Biochemist: The target is a DUF6841 domain-containing protein from Nocardia.

Its sequence is: MNTSSTTELTTQISRWYESYLEALPGLLTGDLPTLFDYFAVPMLSVSSSGAVTLRNAAEVVNGYVTMFEAAHEAKRRRGVECGHTIRILNARAATISATWEWHDDDGNALAKIPYETLLADSGDGWRIVVITQLDPDLDAAVSPITLQSPSVRLGS

The starting design, a minibinder of 85 residues, is: MREIDLNEGLSDELFKAVLRALFQLNAYIYVESGVSEEDKEILREFDERLEEAIKNRAPDEEIEELLREIRDFFEEVEEEIEAQQ

The predicted pose of the binder on its target:
Amino acid sequence: MNTSSTTELTTQISRWYESYLEALPGLLTGDLPTLFDYFAVPMLSVSSSGAVTLRNAAEVVNGYVTMFEAAHEAKRRRGVECGHTIRILNARAATISATWEWHDDDGNALAKIPYETLLADSGDGWRIVVITQLDPDLDAAVSPITLQSPSVRLGS
Amino acid sequence: MREIDLNEGLSDELFKAVLRALFQLNAYIYVESGVSEEDKEILREFDERLEEAIKNRAPDEEIEELLREIRDFFEEVEEEIEAQQ
């Protein structure tokens, strides 16, 4: 087990977060190998609607896709990261609290959405293992798929 | 970098279709078992064509036609996967 100082760990998480932000445009177009560099399988999504375990790669991908669909339906076209806080919990766990301001096509601010992520390092790098406090459209996106909804290959 | 853009210049309906197609293409290429390497090569070409069309702001009709080609090929891939069960 590697032991690192809080300063070293904060630097690692800060670099991780900057690389995550740089990767976001590619993730929006389905860069799945890169997606799994940042998101764990399995992972947990928690919202006011409850906790949903995303048990495998397909479920993680489907949850991610529907989050963006929901944001787009809410007219959220452009997101700006307004600030974040890194908190080191231990040598293998950290949180990032971040706030995103969403704008429409005309540049009007629609919402500020805070979210919390728990990162863990299981031995092959830091990944998100829990997401909370995403916008309401994400809560709907991670709901279980029903027989009345078309089954997409990603969601099954 | 502190910004992302969820529009890419697409209409609302086309955005959803494009997003699902891109993610399904990449799921077949990188996640799903049972997809042949021959089909993955075709899927990668579709992925490149769709991403280029978006980047170049291709007309909606051009993107819609490409999406139809992609969905038709998805049916062939699904048959291939089911044949291996």

What is the site like?

Structural biologist: It spans helices, strands and the C-terminal tail, with hydrophobic patches among charged residues. Every structure and binding effect we discuss is computed, not measured. Each variant makes replacements in the incumbent, the best binder so far.

Biochemist: With N7W and R20L, would you expect a stronger or weaker binder?

Structural biologist: Much weaker, by prediction. Binder Asn7, in a loop, lies against target Arg77 and hydrogen-bonds to Asp105. Arg20, on the binder's first helix, forms a salt bridge with target Glu69 and a hydrogen bond with Asn62. Leucine can do neither, and tryptophan may crowd the loop, but the variant has no reliable pose to inspect.

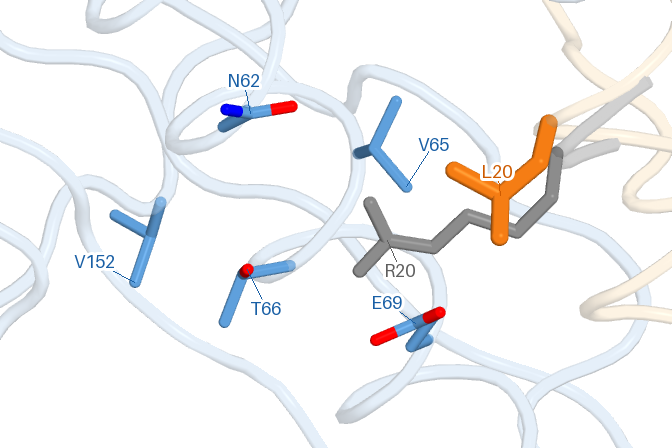
R20L, with the old side chain gray, the new one orange, and target residues including Asn62, Val65 and Glu69 blue. Dashes in these pictures mark polar contacts in a single prediction; only those that persist from model to model count as bonds in the text.

Biochemist: Should R2E with F23L count as a gain-of-binding variant?

Structural biologist: No, it is predicted to lose binding heavily, and its placement is uncertain. Binder Arg2 pairs with target Glu81, so reversing its charge could bring repulsion. Binder Phe23, on the first helix, nestles among target Leu28, Gly30, Leu32, Tyr64 and Val65, a patch that leucine may underfill.

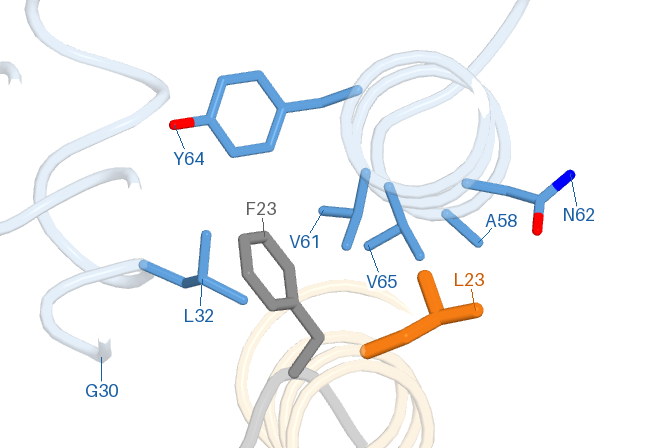
F23L beside target Gly30, Leu32, Tyr64 and Val65.

Biochemist: Could F23M with E51H boost affinity?

Structural biologist: No, predicted binding falls sharply, with no dependable pose. Glu51, on the binder's second helix, only grazes target Thr29, so I suspect F23M. Methionine is hydrophobic, but it is flexible and lacks the ring's broad face.

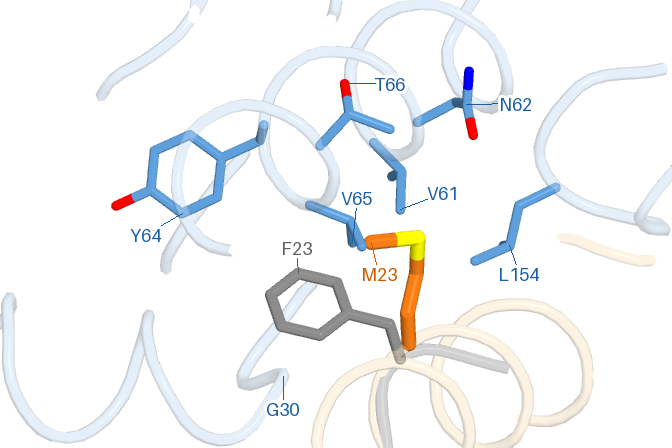
F23M, overlaid on the earlier design's pose, near target Val61, Tyr64 and Val65.

Biochemist: Does D5L with Q24E weaken or strengthen binding?

Structural biologist: It weakens predicted binding. On the binder's strand, Leu5 still touches target Arg78 but cannot keep aspartate's salt bridge to it. On the first helix, binder Gln24 rests against target Arg153, whereas glutamate finds no lasting contact despite its complementary charge. Either loss could matter.

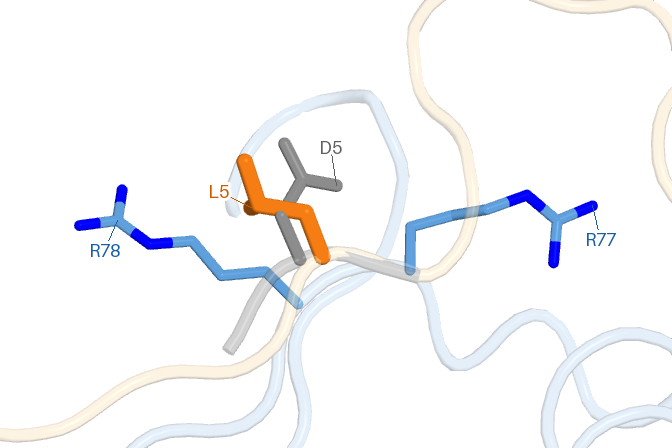
D5L next to target Arg77 and Arg78.

Biochemist: If D12S and I81L are made, is the binder stronger or weaker?

Structural biologist: Far weaker, as modelled, and it cannot be placed reliably. Asp12, on the binder's first helix, touches target His72 and forms salt bridges with Lys75 and Arg77. Serine may be too short to engage that region. Binder Ile81, on the third helix, has no stable target contact, though its replacement could affect the fold.

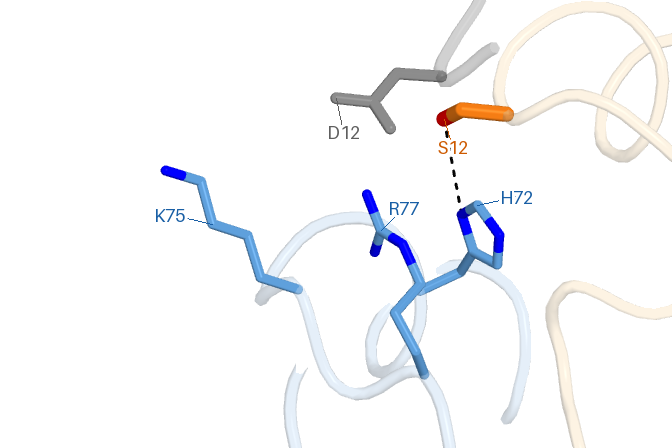
D12S with target His72, Lys75 and Arg77.

Biochemist: Would you class N26F with E32D as gaining binding?

Structural biologist: No, it loses binding in the prediction, and the pose is doubtful. Asn26, on the binder's first helix, hydrogen-bonds to the backbone of target Gly30 and touches Leu32. Phenylalanine adds bulk and cannot make that bond, a plausible cost. The binder's loop residue Glu32 only brushes target Arg153 beforehand.

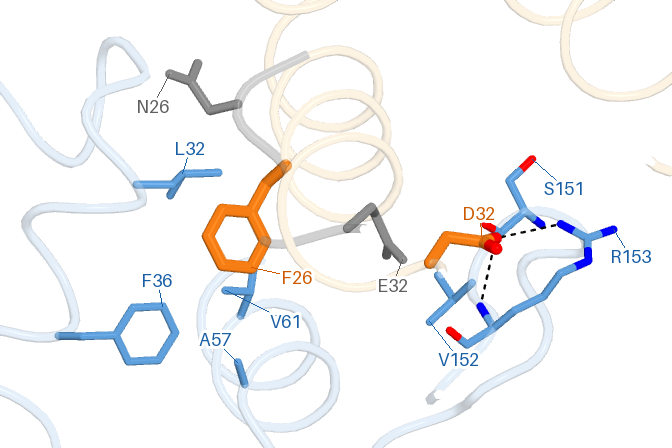
N26F and E32D amid target residues including Leu32, Val61 and Arg153.

Biochemist: Might N26M with E32R raise affinity?

Structural biologist: No, it is expected to reduce binding greatly, and no convincing pose emerges. Methionine is more adaptable than phenylalanine, yet also lacks the amide that bonds to target Gly30. That suggests polarity matters at binder position 26, although the charge reversal at 32 could contribute.

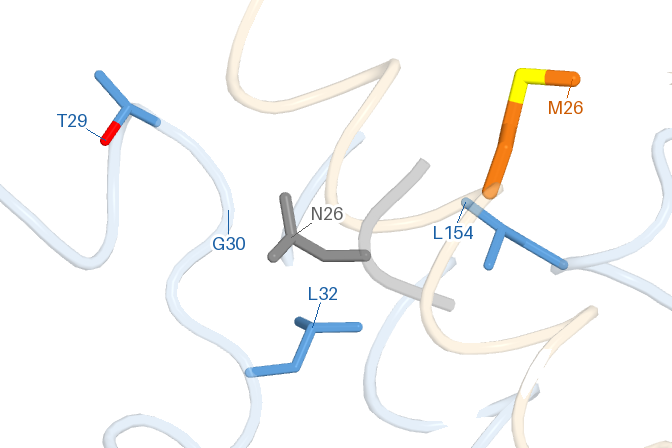
N26M, superimposed on the earlier design's pose, by target Thr29, Gly30 and Leu32.

Biochemist: Do E8V and D12N strengthen binding or weaken it?

Structural biologist: They strengthen predicted binding, and this becomes the incumbent. Binder Asn12 trades aspartate's salt bridges for a hydrogen bond to target His72 and packing against Glu73, where a neutral amide may be more welcome than an acid. Binder position 8, in a loop, has no persistent contact before or after, but its contribution cannot be separated.

Elsewhere, binder Ile4 gains target Phe68, binder Arg20 bonds to target Thr66, and binder Val31 reaches target Leu32. Binder Asn7 loses its bond to target Asp105.

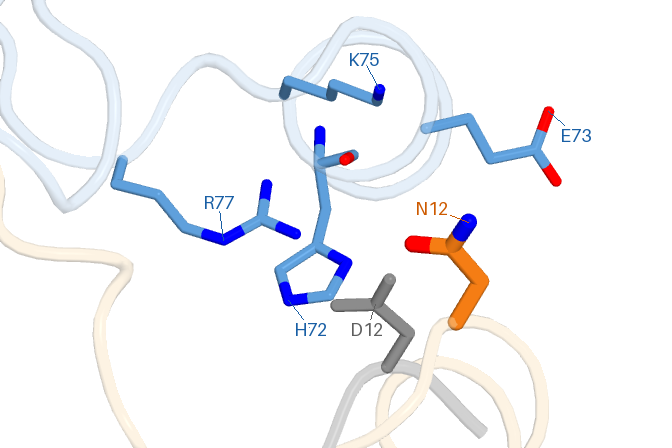
D12N among target His72, Glu73, Lys75 and Arg77.

Biochemist: Would I4L with Y28L give a stronger or weaker binder?

Structural biologist: Weaker, by prediction. On the binder's strand, Leu4 keeps isoleucine's contacts with target Leu24, Leu28, Phe68, Trp100 and Trp102, and its backbone bond to Gly79. Binder position 28, on the first helix, holds no steady contact either way, though binder Val31 loses target Leu32. The contacts explain little; perhaps beta-branched isoleucine suits the strand better.

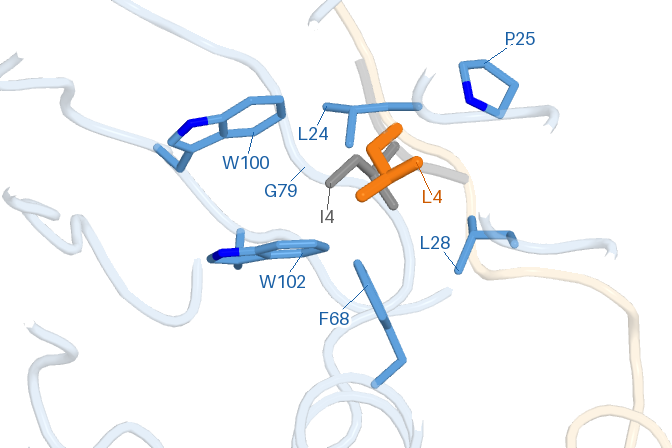
I4L surrounded by target Leu24, Leu28, Phe68, Trp100 and Trp102.

Biochemist: Is M1S with K55R a gain-of-binding variant?

Structural biologist: Yes, it gains computed binding, and both replacements carry forward. Binder residue 1 skims target Leu21 as methionine or serine, and position 55, on the binder's second helix, has no regular target partner in either form. Binder Glu32 gains a hydrogen bond to the backbone of target Leu154, but the replaced residues' own contacts do not explain the improvement.

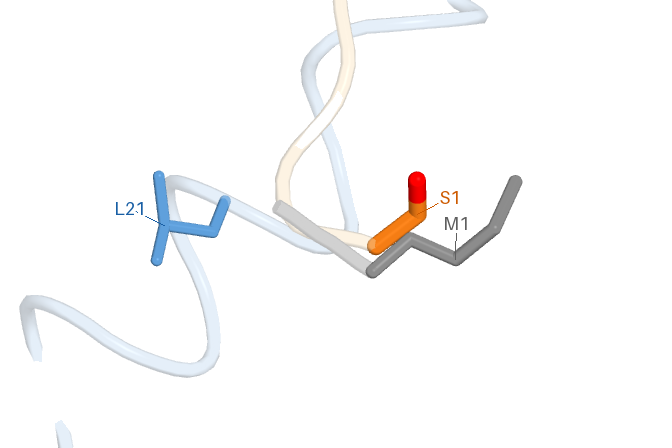
M1S near target Leu21.

Biochemist: Could D5E with F23K improve affinity?

Structural biologist: No, modelled binding drops steeply. Binder Lys23 gives up most of phenylalanine's hydrophobic patch, keeping target Val65 and pairing with Glu69. The pose shifts, and binder Ile4 loses target Leu28 and Phe68. The new salt bridge apparently cannot repay the lost packing. Binder position 5 makes only glancing contacts before and after.

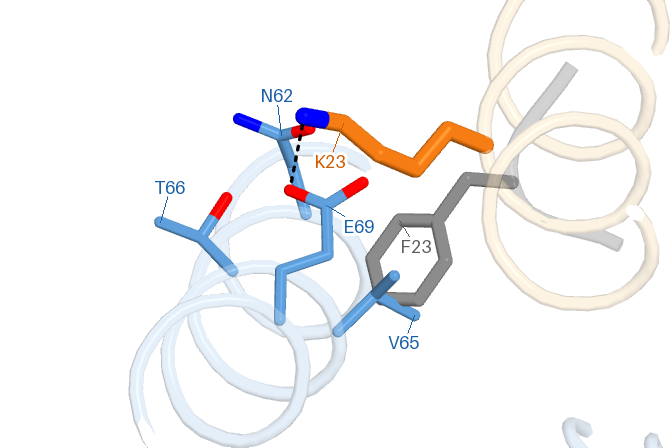
F23K, with the old binder laid onto the new pose, beside target Val65 and Glu69.

Biochemist: Does I4F with E32Q weaken or strengthen the interaction?

Structural biologist: It greatly weakens predicted binding, leaving no trustworthy pose. Phenylalanine may be too bulky for the pocket by target Trp100 and Trp102. In the incumbent, binder Glu32 hydrogen-bonds to the backbone of target Leu154 and Gly155, which neutral glutamine might do less well.

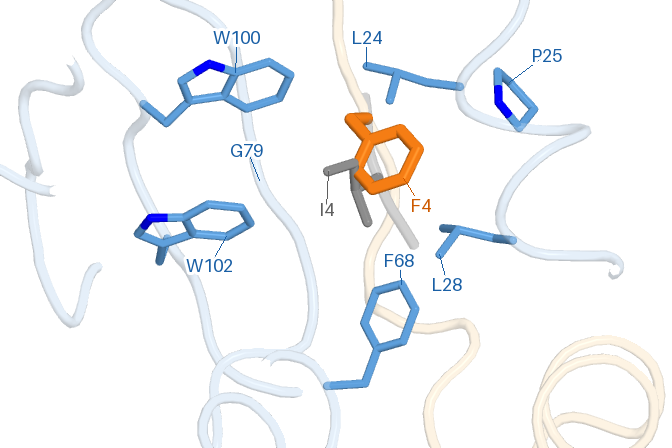
I4F with target Leu24, Leu28, Phe68, Trp100 and Trp102.

Biochemist: With L22P and N26L, would you call the binder stronger or weaker?

Structural biologist: Much weaker, as computed, with its position unresolved. Binder Leu22 scarcely meets target Thr29, but proline could disrupt the first helix. Binder Asn26 now bonds to the backbone of target Thr29 and lies against Gly30; leucine's side chain cannot supply that bond.

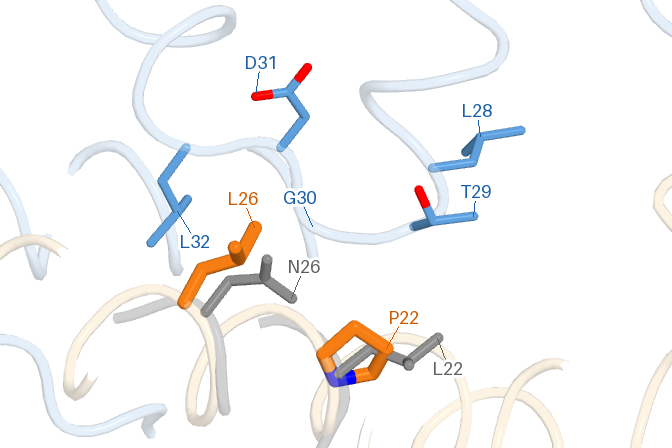
N26L and L22P, laid onto the earlier design's pose, near target Thr29, Gly30 and Leu32.

Biochemist: Should R20M with V31L be considered a gain in binding?

Structural biologist: No, a large loss is predicted. Binder Met20 keeps target Val65 but forfeits arginine's salt bridge to Glu69 and hydrogen bonds to Asn62 and Thr66. That seems the likelier cause, since binder Leu31, further along the helix, still touches target Leu32. Binder Glu32 also loses its bond to target Leu154, and binder Glu78 its packing against target Arg153.

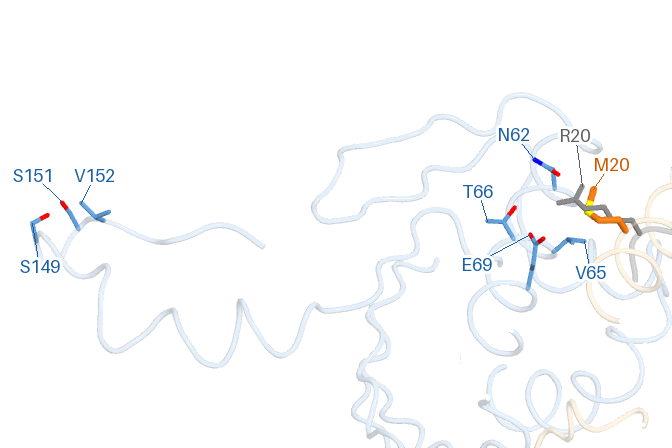
R20M alongside target Asn62, Val65, Thr66 and Glu69.

Biochemist: Could E3M with F15H tighten binding?

Structural biologist: No, expected binding is far lower, and the pose is unreliable. Glu3, on the binder's strand, lies against target Arg78 and Val80, and binder Phe15, on the first helix, against target Glu69 and His72. Removing an acid beside arginine could hurt, as could a smaller, more polar ring.

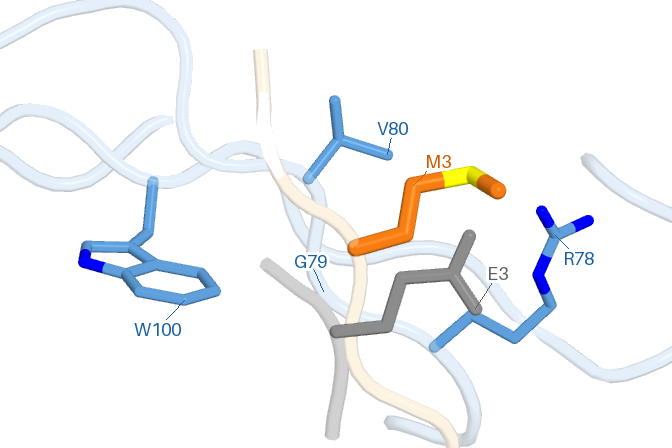
E3M beside target Arg78, Gly79 and Val80.

Biochemist: Do D5E and L10R weaken or strengthen binding?

Structural biologist: They weaken predicted binding severely, with no credible pose. Binder Asp5 only brushes target Leu28 and Arg77, and the binder's loop residue Leu10 hardly reaches target His72, so those contacts offer little explanation. Added positive charge might be unwelcome near the target's arginines.

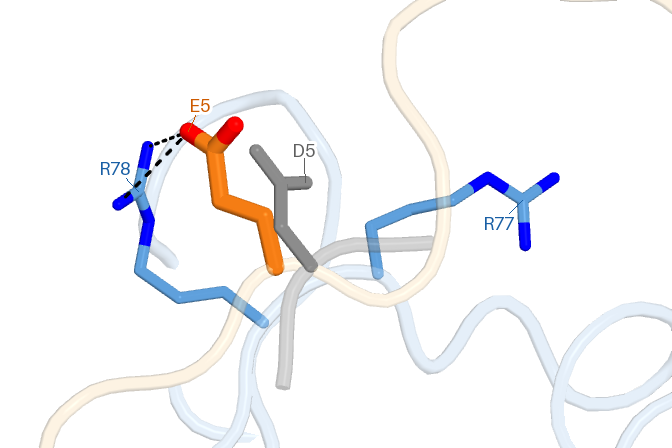
D5E near target Arg77 and Arg78.

Biochemist: If N7G and L10M are made, is the result stronger or weaker?

Structural biologist: Stronger, by prediction, and it becomes the incumbent. Binder Asn7's packing and backbone bond with target Arg77 give way to hydrogen bonds from the backbones of binder Gly7 and Met10 to target His72. Glycine's flexibility may let the loop settle differently, though neither replacement is tested alone. Binder Asp5 regains its salt bridge to target Arg78, and binder Leu6 reaches target Ala71. In exchange, binder Ile4 loses target Phe68, and binder Arg20 loses target Asn62 and Val65.

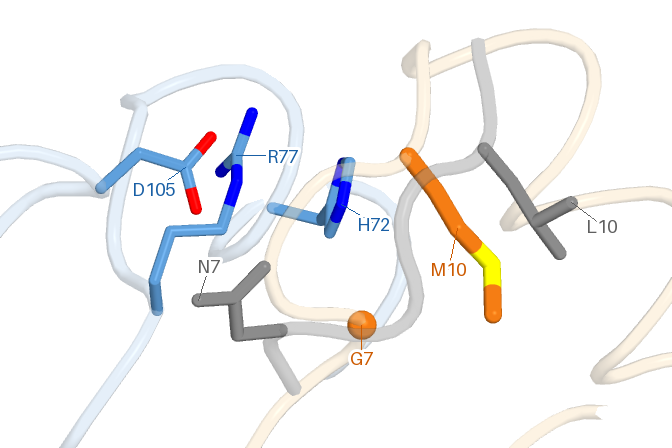
N7G and L10M with target His72, Arg77 and Asp105.

Biochemist: Which design is best overall?

Structural biologist: That incumbent, carrying M1S, N7G, E8V, L10M, D12N and K55R. It is predicted to bind far better than the starting design, with a confidently modelled interface.

Its sequence is: SREIDLGVGMSNELFKAVLRALFQLNAYIYVESGVSEEDKEILREFDERLEEAIRNRAPDEEIEELLREIRDFFEEVEEEIEAQQ

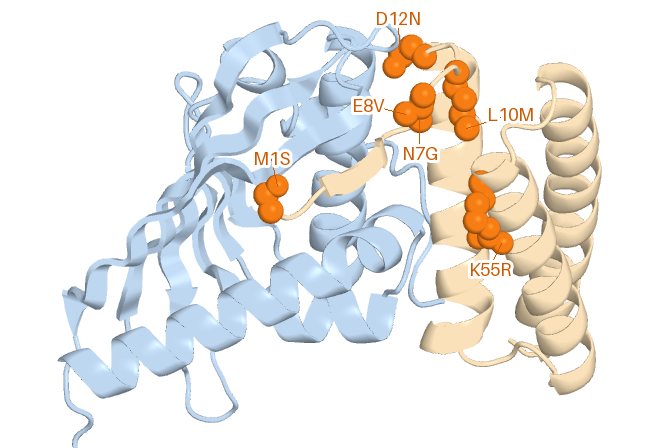
The whole final complex, with the target pale blue, the binder pale orange, and side chains that differ from the start as orange spheres.

Biochemist: What does this target want from a binder?

Structural biologist: The predictions favor a binder strand whose backbone pairs with target Arg77, Gly79 and Glu81, with binder Ile4 and Leu6 supplying aliphatic packing around target Trp102. On the binder's first helix, they favor aromatic Phe15 against target Phe68 and His72, aromatic Phe23 against target Leu32, Tyr64 and Val65, and positive Arg20 opposite target Glu69. Small amides suit binder position 12, by target His72, and position 26, by target Gly30. The favored binder loop has Gly7 and Met10, while the binder's acidic Asp5, Glu32 and Glu78 meet target Arg78, the Gly155 backbone and Arg153, respectively.

Because the replacements come in pairs, individual preferences are inferences. Still, the predictions argue against replacing binder Ile4 or Phe23, even with other hydrophobic residues, against hydrophobic side chains at binder positions 20 and 26, and against proline within that helix.